# Nanobody mutations against odorant-binding protein 28a

The target was general odorant-binding protein 28a from Drosophila melanogaster. Its site was a helical surface mixing nonpolar and charged side chains.

Target sequence: FDEKEALAKLMESAESCMPEVGATDADLQEMVKKQPASTYAGKCLRACVMKNIGILDANGKLDTEAGHEKAKQYTGNDPAKLKIALEIGDTCAAITVPDDHCEAAEAYGTCFRGEAKKHGLL

Starting nanobody, numbered sequentially along the chain: EVKLVESGGGLVQPGGSLRLSCAASGFTVDDYIVGWYRQTPGKQRDLVADIIIKDFALYGDSVKGRFTISRDNTKNTVYLQMNSLKPEDTAVYYCAAISYKFDGKQYWGQGTQVTVSS

Backbone model:
């Protein structure tokens, strides 16, 4: 697992998404710092990024199978971290989210951040 | 060809300061994510600081408030100002760059030793 490469991929997607959703540098900073989105445009930035990397489908719903594949890529073959990542993904895929895909992305993000903190990953 | 050359390491007493420099050639520093990582023997490299788009920077938790990353585009150089140094900061400090726009490759310098000891 390579944190610098993961950051670069995140930034590539964010740069493409920012003009489409009208997000600002402040919205980007919140996302990179793993903080809650404070603006609607910031929520849309996260939705756009999640769709680009393939974990959010066209309807704004979490794609569980794609999420499992990403968990395998980003846990570096550590079985304990992979198990936790899969549990978090399954837990968060089951939550009820708003129909608005931007609000849905933030709701999923809140779930991910909360679950990660519970497991000591954040 | 992309090259990164670190300088400014050395021996300093606890509470002291050092300024590391990373001179870049073969690319423009504001087109890359450029930052500093450090490594102690037997451990993985840890993020110290990254400059992302413009002057937005990320810091490792153990250095927040003590270290400041900056860049000078006229010299194509990235700096790490290290204040209030602790023995735990002793490590080899590496400059690293990655472009998400052009080739996706990571470039690493040779490293500079920082030793904090009385």
């Amino acid at each position: 697992f390579d944190e610098k490469e993961a950051l670069a991929k995140l930034m590539e997607s964010a740069e493409s998404c920012m003009p489409e959703v009208g997000a600002t540098d402040a919205d980007l900073q919140e996302m990179v710092k793993k903080q809650p989105a404070s603006t609607y445009a910031g929520k849309c930035l996260r939705a756009c990024v999640m769709k680009n990397i393939g974990i959010l489908d066209a309807n704004g719903k979490l794609d569980t199978e794609a999420g499992h594949e990403k968990a395998k890529q980003y846990t570096g073959n550590d079985p304990a971290k992979l198990k936790i990542a899969l549990e978090i993904g399954d837990t968060c895929a089951a939550i009820t989210v708003p129909d608005d895909h931007c609000e849905a992305a933030e709701a999923y993000g809140t779930c991910f951040r909360g679950e990660a903190k519970k497991h000591g990953l954040l | 060809e992309v090259k990164l050359v670190e300088s400014g390491g050395g021996l300093v007493q606890p509470g002291g300061s050092l300024r590391l420099s990373c001179a870049a050639s073969g690319f423009t520093v504001d087109d890359y994510i450029v930052g500093w990582y450090r490594q102690t023997p037997g451990k993985q490299r840890d993020l110290v600081a990254d400059i992302i788009i413009k002057d937005f920077a990320l810091y490792g938790d153990s250095v927040k408030g003590r270290f400041t990353i900056s860049r000078d585009n006229t010299k194509n150089t990235v700096y790490l100002q290290m204040n209030s140094l602790k023995p735990e900061d002793t490590a080899v400090y590496y400059c690293a760059a990655i472009s998400y726009k052009f080739d996706g490759k990571q470039y690493w310098g040779q490293g500079t030793q920082v030793t904090v000891s009385s």

Initially, binder Ile33, Ile52 and Leu58 covered a nonpolar patch formed by target Leu7, Met11 and Val32. Binder Asp50, Lys54 and Lys101 made salt bridges with target Lys4, Asp25 and Glu15, respectively.

Each candidate was made from, and compared with, the best design so far, called the parent. All structures and binding effects described here were computed, not measured.

## p.Asp55Asn/p.Phe56Ile

Predicted affinity with p.Asp55Asn/p.Phe56Ile improved over the parent, and both mutations were kept. In CDR2, Phe56 had rested on target Gln29, Val32 and Lys33, whereas the smaller Ile56 lay against Leu28 and Gln29. Binder Ile52 also reached target Val32. A branched aliphatic side chain may have suited this helix better, although the charge removed at binder position 55, which had no stable contact, could also have mattered.

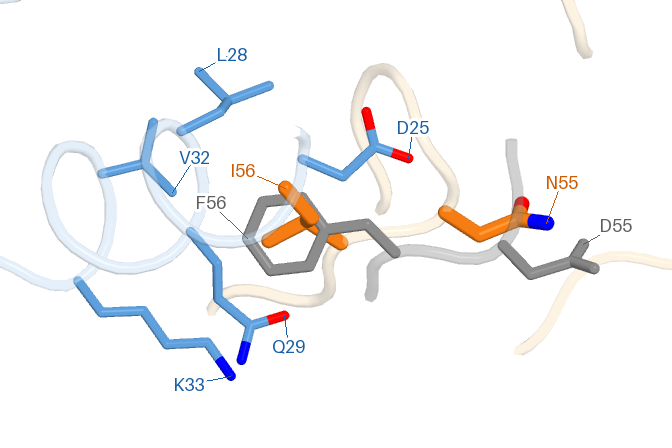
Binder p.Phe56Ile and p.Asp55Asn, old side chains gray and new ones orange, with target Asp25, Leu28, Gln29, Val32 and Lys33 in blue. Only one of the repeated predictions is pictured each time, with dashes for its possible hydrogen bonds; only those that persist from model to model count as bonds in the text.

## p.Ile56His/p.Tyr100Lys/p.Gln106His

Comparing p.Ile56His/p.Tyr100Lys/p.Gln106His with the parent gave the parent a large advantage in predicted binding. The candidate could not be placed reliably on the target. Binder Ile56 had contacted target Leu28 and Gln29, and CDR3 Tyr100 had covered target Ala8 and Met11, so polar or charged replacements plausibly spoiled nonpolar packing.

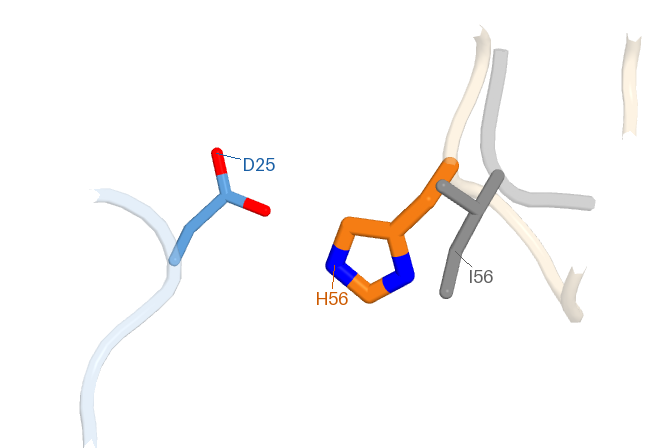
Binder p.Ile56His with target Asp25, the parent overlaid on the candidate's pose.

## p.Asp30Ser/p.Ile56Val/p.Lys105Glu

The modelled effect of p.Asp30Ser/p.Ile56Val/p.Lys105Glu on binding was neutral, so the parent stayed. Binder Val56 retained target Leu28 and Gln29 and added Asp25, while its CDR2 neighbours gained hydrogen bonds. Lost packing on target Ala8 and Met11, by binder Ile33 and Ile53, may have offset this. Binder positions 30 and 105 stayed out of steady contact.

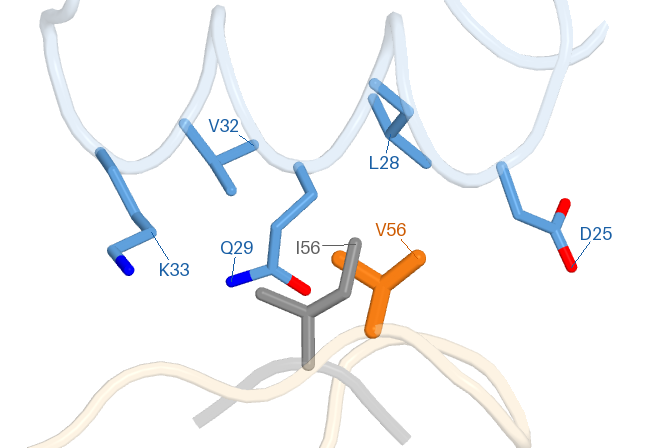
Binder p.Ile56Val with target Asp25, Leu28, Gln29, Val32 and Lys33.

## p.Ile52Tyr/p.Leu58Val/p.Ala96Phe/p.Tyr100Ile

With p.Ile52Tyr/p.Leu58Val/p.Ala96Phe/p.Tyr100Ile, the binder was expected to bind about equally well, and the parent was retained. Binder Tyr52 still covered the nonpolar patch and Phe96 still met target Lys4, suggesting room for aromatic rings. The shorter binder Val58 only grazed the target, and Ile100 contacted target Ala8 and Glu12 but not Met11.

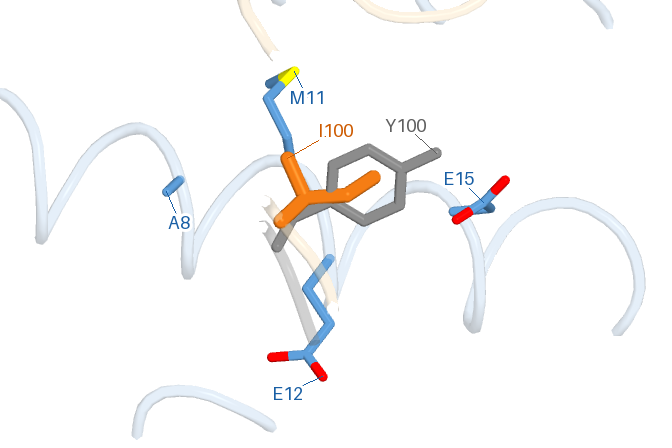
Binder p.Tyr100Ile with target Ala8, Met11, Glu12 and Glu15.

## p.Lys54Gly/p.Ile56Leu

Carrying p.Lys54Gly/p.Ile56Leu, the binder was predicted to attach far less firmly, and the pair was dropped. No dependable complex emerged. Glycine removed the CDR2 side chain that had paired with target Asp25 and leaned on Leu28, while leucine changed the branching beside target Gln29. Their effects could not be separated.

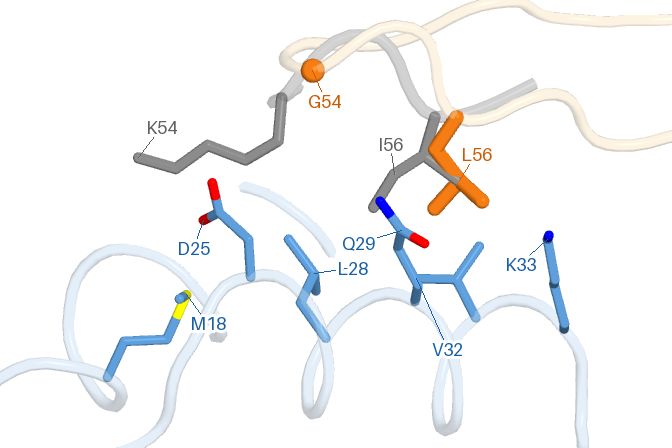
Binder p.Ile56Leu and p.Lys54Gly with target Met18, Asp25, Leu28, Gln29, Val32 and Lys33.

## p.Gly35Glu/p.Gln106Lys

Computed affinity with p.Gly35Glu/p.Gln106Lys declined steeply from the parent, which stayed. The candidate's placement was uncertain. Binder Gly35 in CDR1 and Gln106 in CDR3 had both brushed target Lys4. Glutamate may have been too bulky for a glycine position, or the new lysine may have repelled target Lys4.

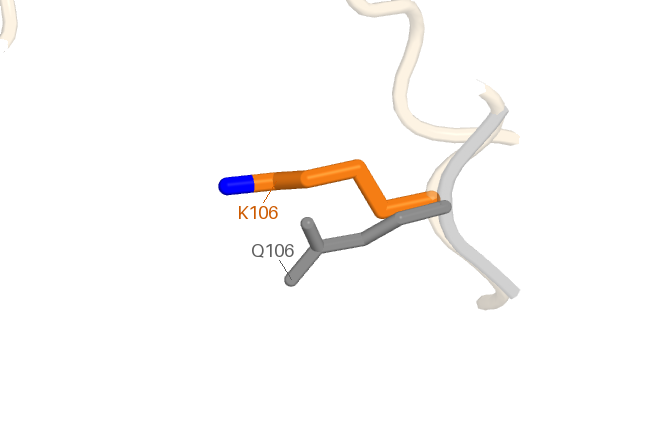
Binder p.Gln106Lys, the parent overlaid on the candidate's pose, with no target residue near enough to draw.

## p.Lys54Ile/p.Gln106Arg

Between p.Lys54Ile/p.Gln106Arg and the parent, modelled binding heavily favored the parent. No trustworthy binding arrangement was found. Binder Ile54 could not form a salt bridge with target Asp25, and Arg106 again put positive charge at a position formerly near target Lys4. Either could have contributed.

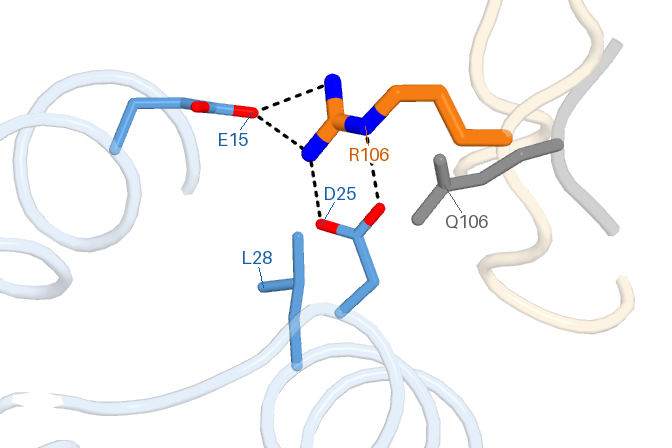
Binder p.Gln106Arg with target Glu15, Asp25 and Leu28, the parent overlaid on the candidate's pose.

## p.Ile52Leu

The predicted effect of p.Ile52Leu on binding was slightly positive, and this candidate became the parent. Both side chains at this CDR2 position sat against target Leu7, Met11 and Val32. The unchanged contacts did not explain the gain, though moving the branch point outward may have eased the fit.

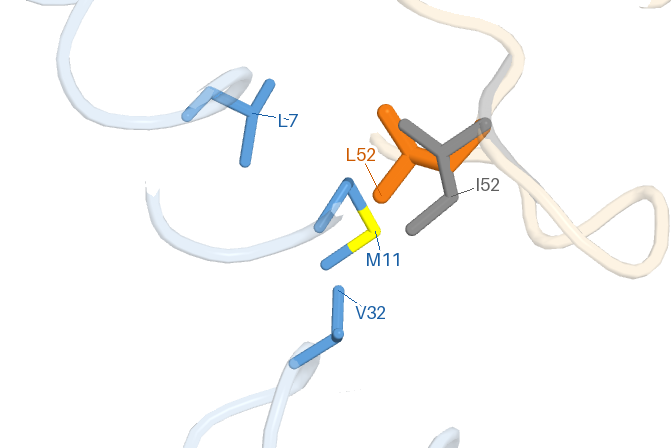
Binder p.Ile52Leu with target Leu7, Met11 and Val32.

## p.Asp31Lys/p.Ile53Leu/p.Ile56Val

With p.Asp31Lys/p.Ile53Leu/p.Ile56Val, the binder was expected to bind worse, and the set was discarded. Binder Leu53 kept target Met11, Glu15 and Leu28, binder Val56 also kept its partners, and CDR1 Lys31 found none. The cost may have arisen elsewhere: binder Ile33, Tyr37 and Leu52 lost target Met11, Lys4 and Val32, respectively, although binder Phe102 gained target Glu5.

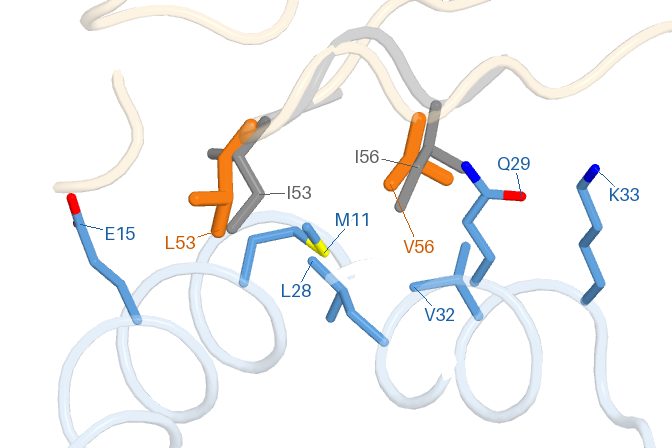
Binder p.Ile56Val and p.Ile53Leu with target Met11, Glu15, Leu28, Gln29, Val32 and Lys33.

## p.Asp30Ser/p.Ile53Leu/p.Ile56Val/p.Gly104Ser

Carrying p.Asp30Ser/p.Ile53Leu/p.Ile56Val/p.Gly104Ser, the binder was predicted to attach about as firmly, leaving the parent in place. CDR3 Ser104 settled against target Glu5, which glycine had only skimmed, while binder Leu53 lost target Met11. The salt bridge from binder Lys54 to target Asp25 also disappeared, suggesting that it was dispensable or compensated for.

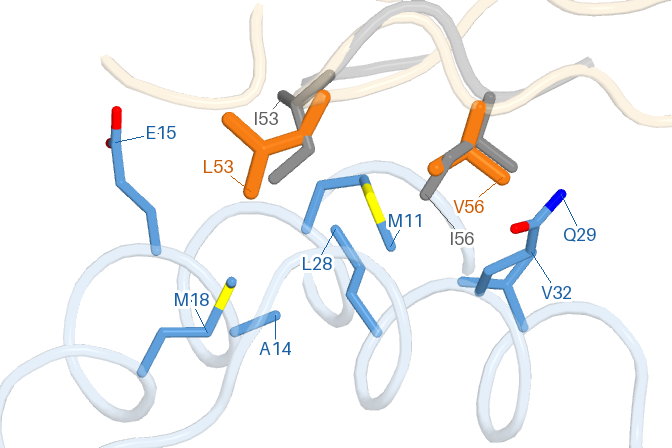
Binder p.Ile53Leu and p.Ile56Val with target Met11, Ala14, Glu15, Met18, Leu28, Gln29 and Val32.

## p.Val29Thr/p.Asp31Lys/p.Ile53Leu/p.Asp103Pro

Modelled affinity with p.Val29Thr/p.Asp31Lys/p.Ile53Leu/p.Asp103Pro rose above the parent's, and all were carried forward. CDR3 Asp103 had made no lasting contact, but Pro103 rested on target Glu5 and Ala8. Neither CDR1 residue engaged the target, and binder Leu53 kept only target Met11. Proline may have stiffened the loop while removing a negative charge near target Glu5. Binder Lys31 and Leu53 had already appeared in a poorer candidate, which pointed toward proline without isolating it.

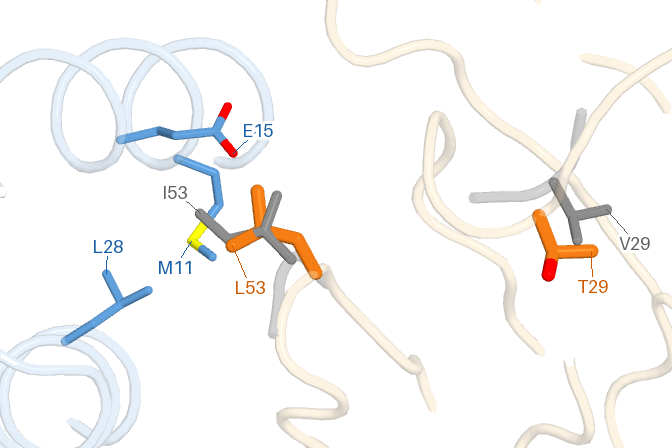
Binder p.Ile53Leu and p.Val29Thr with target Met11, Glu15 and Leu28.

## p.Asp30Ser/p.Lys54Gly/p.Tyr100Ala/p.Lys105Glu

Setting p.Asp30Ser/p.Lys54Gly/p.Tyr100Ala/p.Lys105Glu against the parent left the parent far ahead in predicted binding. The candidate had no well-defined position on the target. It lacked both the binder Tyr100 ring over target Ala8 and Met11 and the Lys54 bridge to target Asp25. Trimming CDR2 and CDR3 together may have removed too much interface.

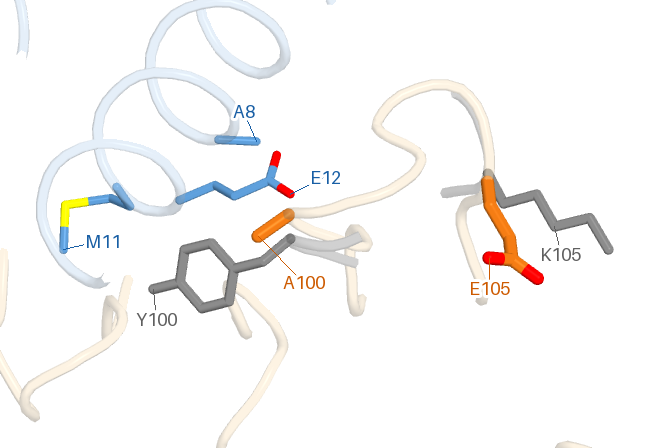
Binder p.Tyr100Ala and p.Lys105Glu with target Ala8, Met11 and Glu12.

## p.Pro103Asn

The computed effect of p.Pro103Asn on binding was negative, so proline stayed. Binder Asn103 hardly reached target Glu5 and no longer met Ala8. Contacts gained elsewhere, including binder Leu52 with target Val32, evidently did not compensate. This lone mutation supported a role for proline itself, probably through ring packing or loop rigidity, since asparagine is also uncharged.

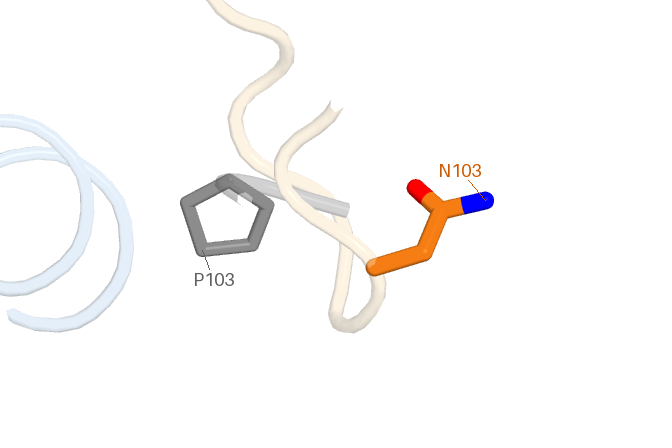
Binder p.Pro103Asn, the parent overlaid on the candidate's pose, with no target residue in drawing range.

## p.Asp30Ser/p.Lys54Gly/p.Gly104Ser

With p.Asp30Ser/p.Lys54Gly/p.Gly104Ser, the binder was expected to bind better, and it became the parent. The new residues made little contact, and Gly54 gave up the bridge to target Asp25. However, binder Lys31 formed a salt bridge with target Glu15, and binder Leu53 shifted from target Met11 to Ala14. Removing the acidic binder Asp30 may have helped CDR1 approach that glutamate. Earlier Gly54 candidates had fared far worse, so its effect apparently depended on the accompanying residues.

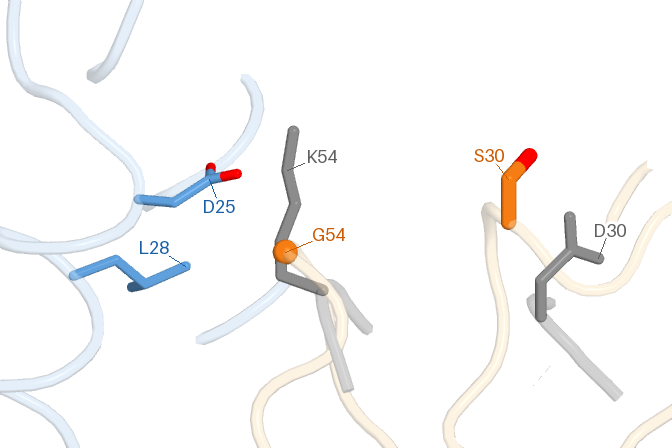
Binder p.Lys54Gly and p.Asp30Ser with target Asp25 and Leu28.

## p.Leu52Val/p.Leu53His/p.Leu58Met/p.Ile98Tyr

Carrying p.Leu52Val/p.Leu53His/p.Leu58Met/p.Ile98Tyr, the binder was predicted to attach much less firmly, and none was kept. Binder Val52 and Tyr98 retained their predecessors' partners, while Met58 moved from target Val32 to Leu7. Binder His53 hydrogen-bonded to target Glu15 and Asp25, perhaps without repaying the cost of burying a polar ring. Binder Lys31, Lys101 and Pro103 also lost packing against target Glu15, Glu12 and Lys9, respectively.

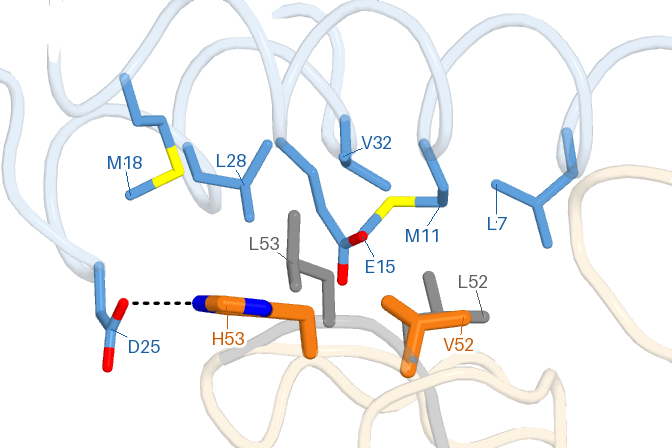
Binder p.Leu53His and p.Leu52Val with target Leu7, Met11, Glu15, Met18, Asp25, Leu28 and Val32.

## p.Ser30Arg

Predicted affinity with p.Ser30Arg fell below the parent's, so serine stayed. CDR1 Ser30 had lightly touched target Glu15, but arginine found no stable partner despite its complementary charge. Binder Leu53 slipped from target Ala14 back to Met11, suggesting that the bulky side chain altered how the loops sat.

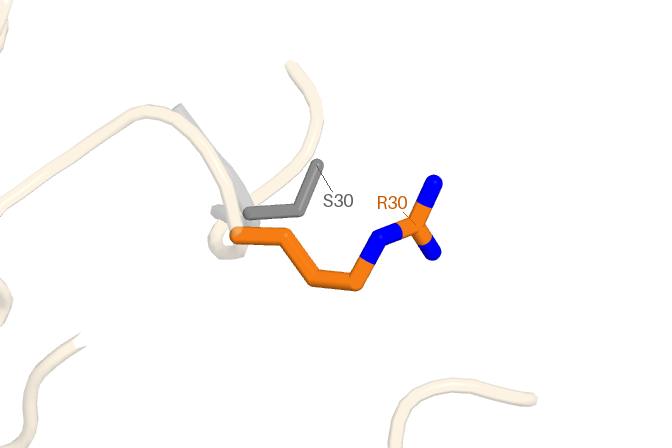
Binder p.Ser30Arg, with no target residue close enough to show.

## The resulting design

The best design was the p.Asp30Ser/p.Lys54Gly/p.Gly104Ser candidate, which had inherited p.Val29Thr/p.Asp31Lys/p.Ile52Leu/p.Ile53Leu/p.Asp55Asn/p.Phe56Ile/p.Asp103Pro. Its predicted binding was far better than the starting nanobody's, with moderate confidence in the modelled interface.

Final sequence: EVKLVESGGGLVQPGGSLRLSCAASGFTTSKYIVGWYRQTPGKQRDLVADILLGNIALYGDSVKGRFTISRDNTKNTVYLQMNSLKPEDTAVYYCAAISYKFPSKQYWGQGTQVTVSS

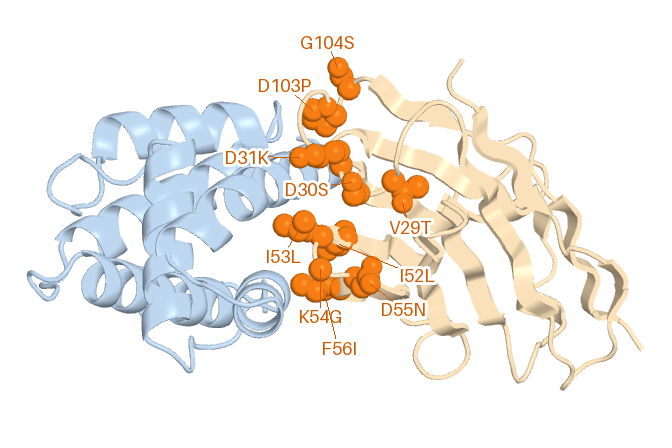
The whole final complex, target pale blue and binder pale orange, with side chains that differ from the start as orange spheres.

## What the target wants from a binder

The predictions favored an aliphatic CDR2: binder Leu52 on target Leu7 and Met11, binder Leu53 on target Ala14 and Leu28, and binder Ile56 and Leu58 around target Val32. In CDR3 they favored Pro103 against target Glu5, Ala8 and Lys9, with a large, mostly nonpolar side chain at binder position 100.

Complementary charges flanked this packing. Binder Asp50 paired with target Lys4, supported by binder Ile33, Tyr37 and Ile98. Binder Lys31, beside a small Ser30, paired with target Glu15, and in that setting no bridge to target Asp25 was needed.

Single mutations argued against binder Arg30 and Asn103. With less certainty, because they came in combinations, the predictions also disfavored binder Glu35, histidine at 53 or 56, lysine or alanine at 100, and histidine, lysine or arginine at 106.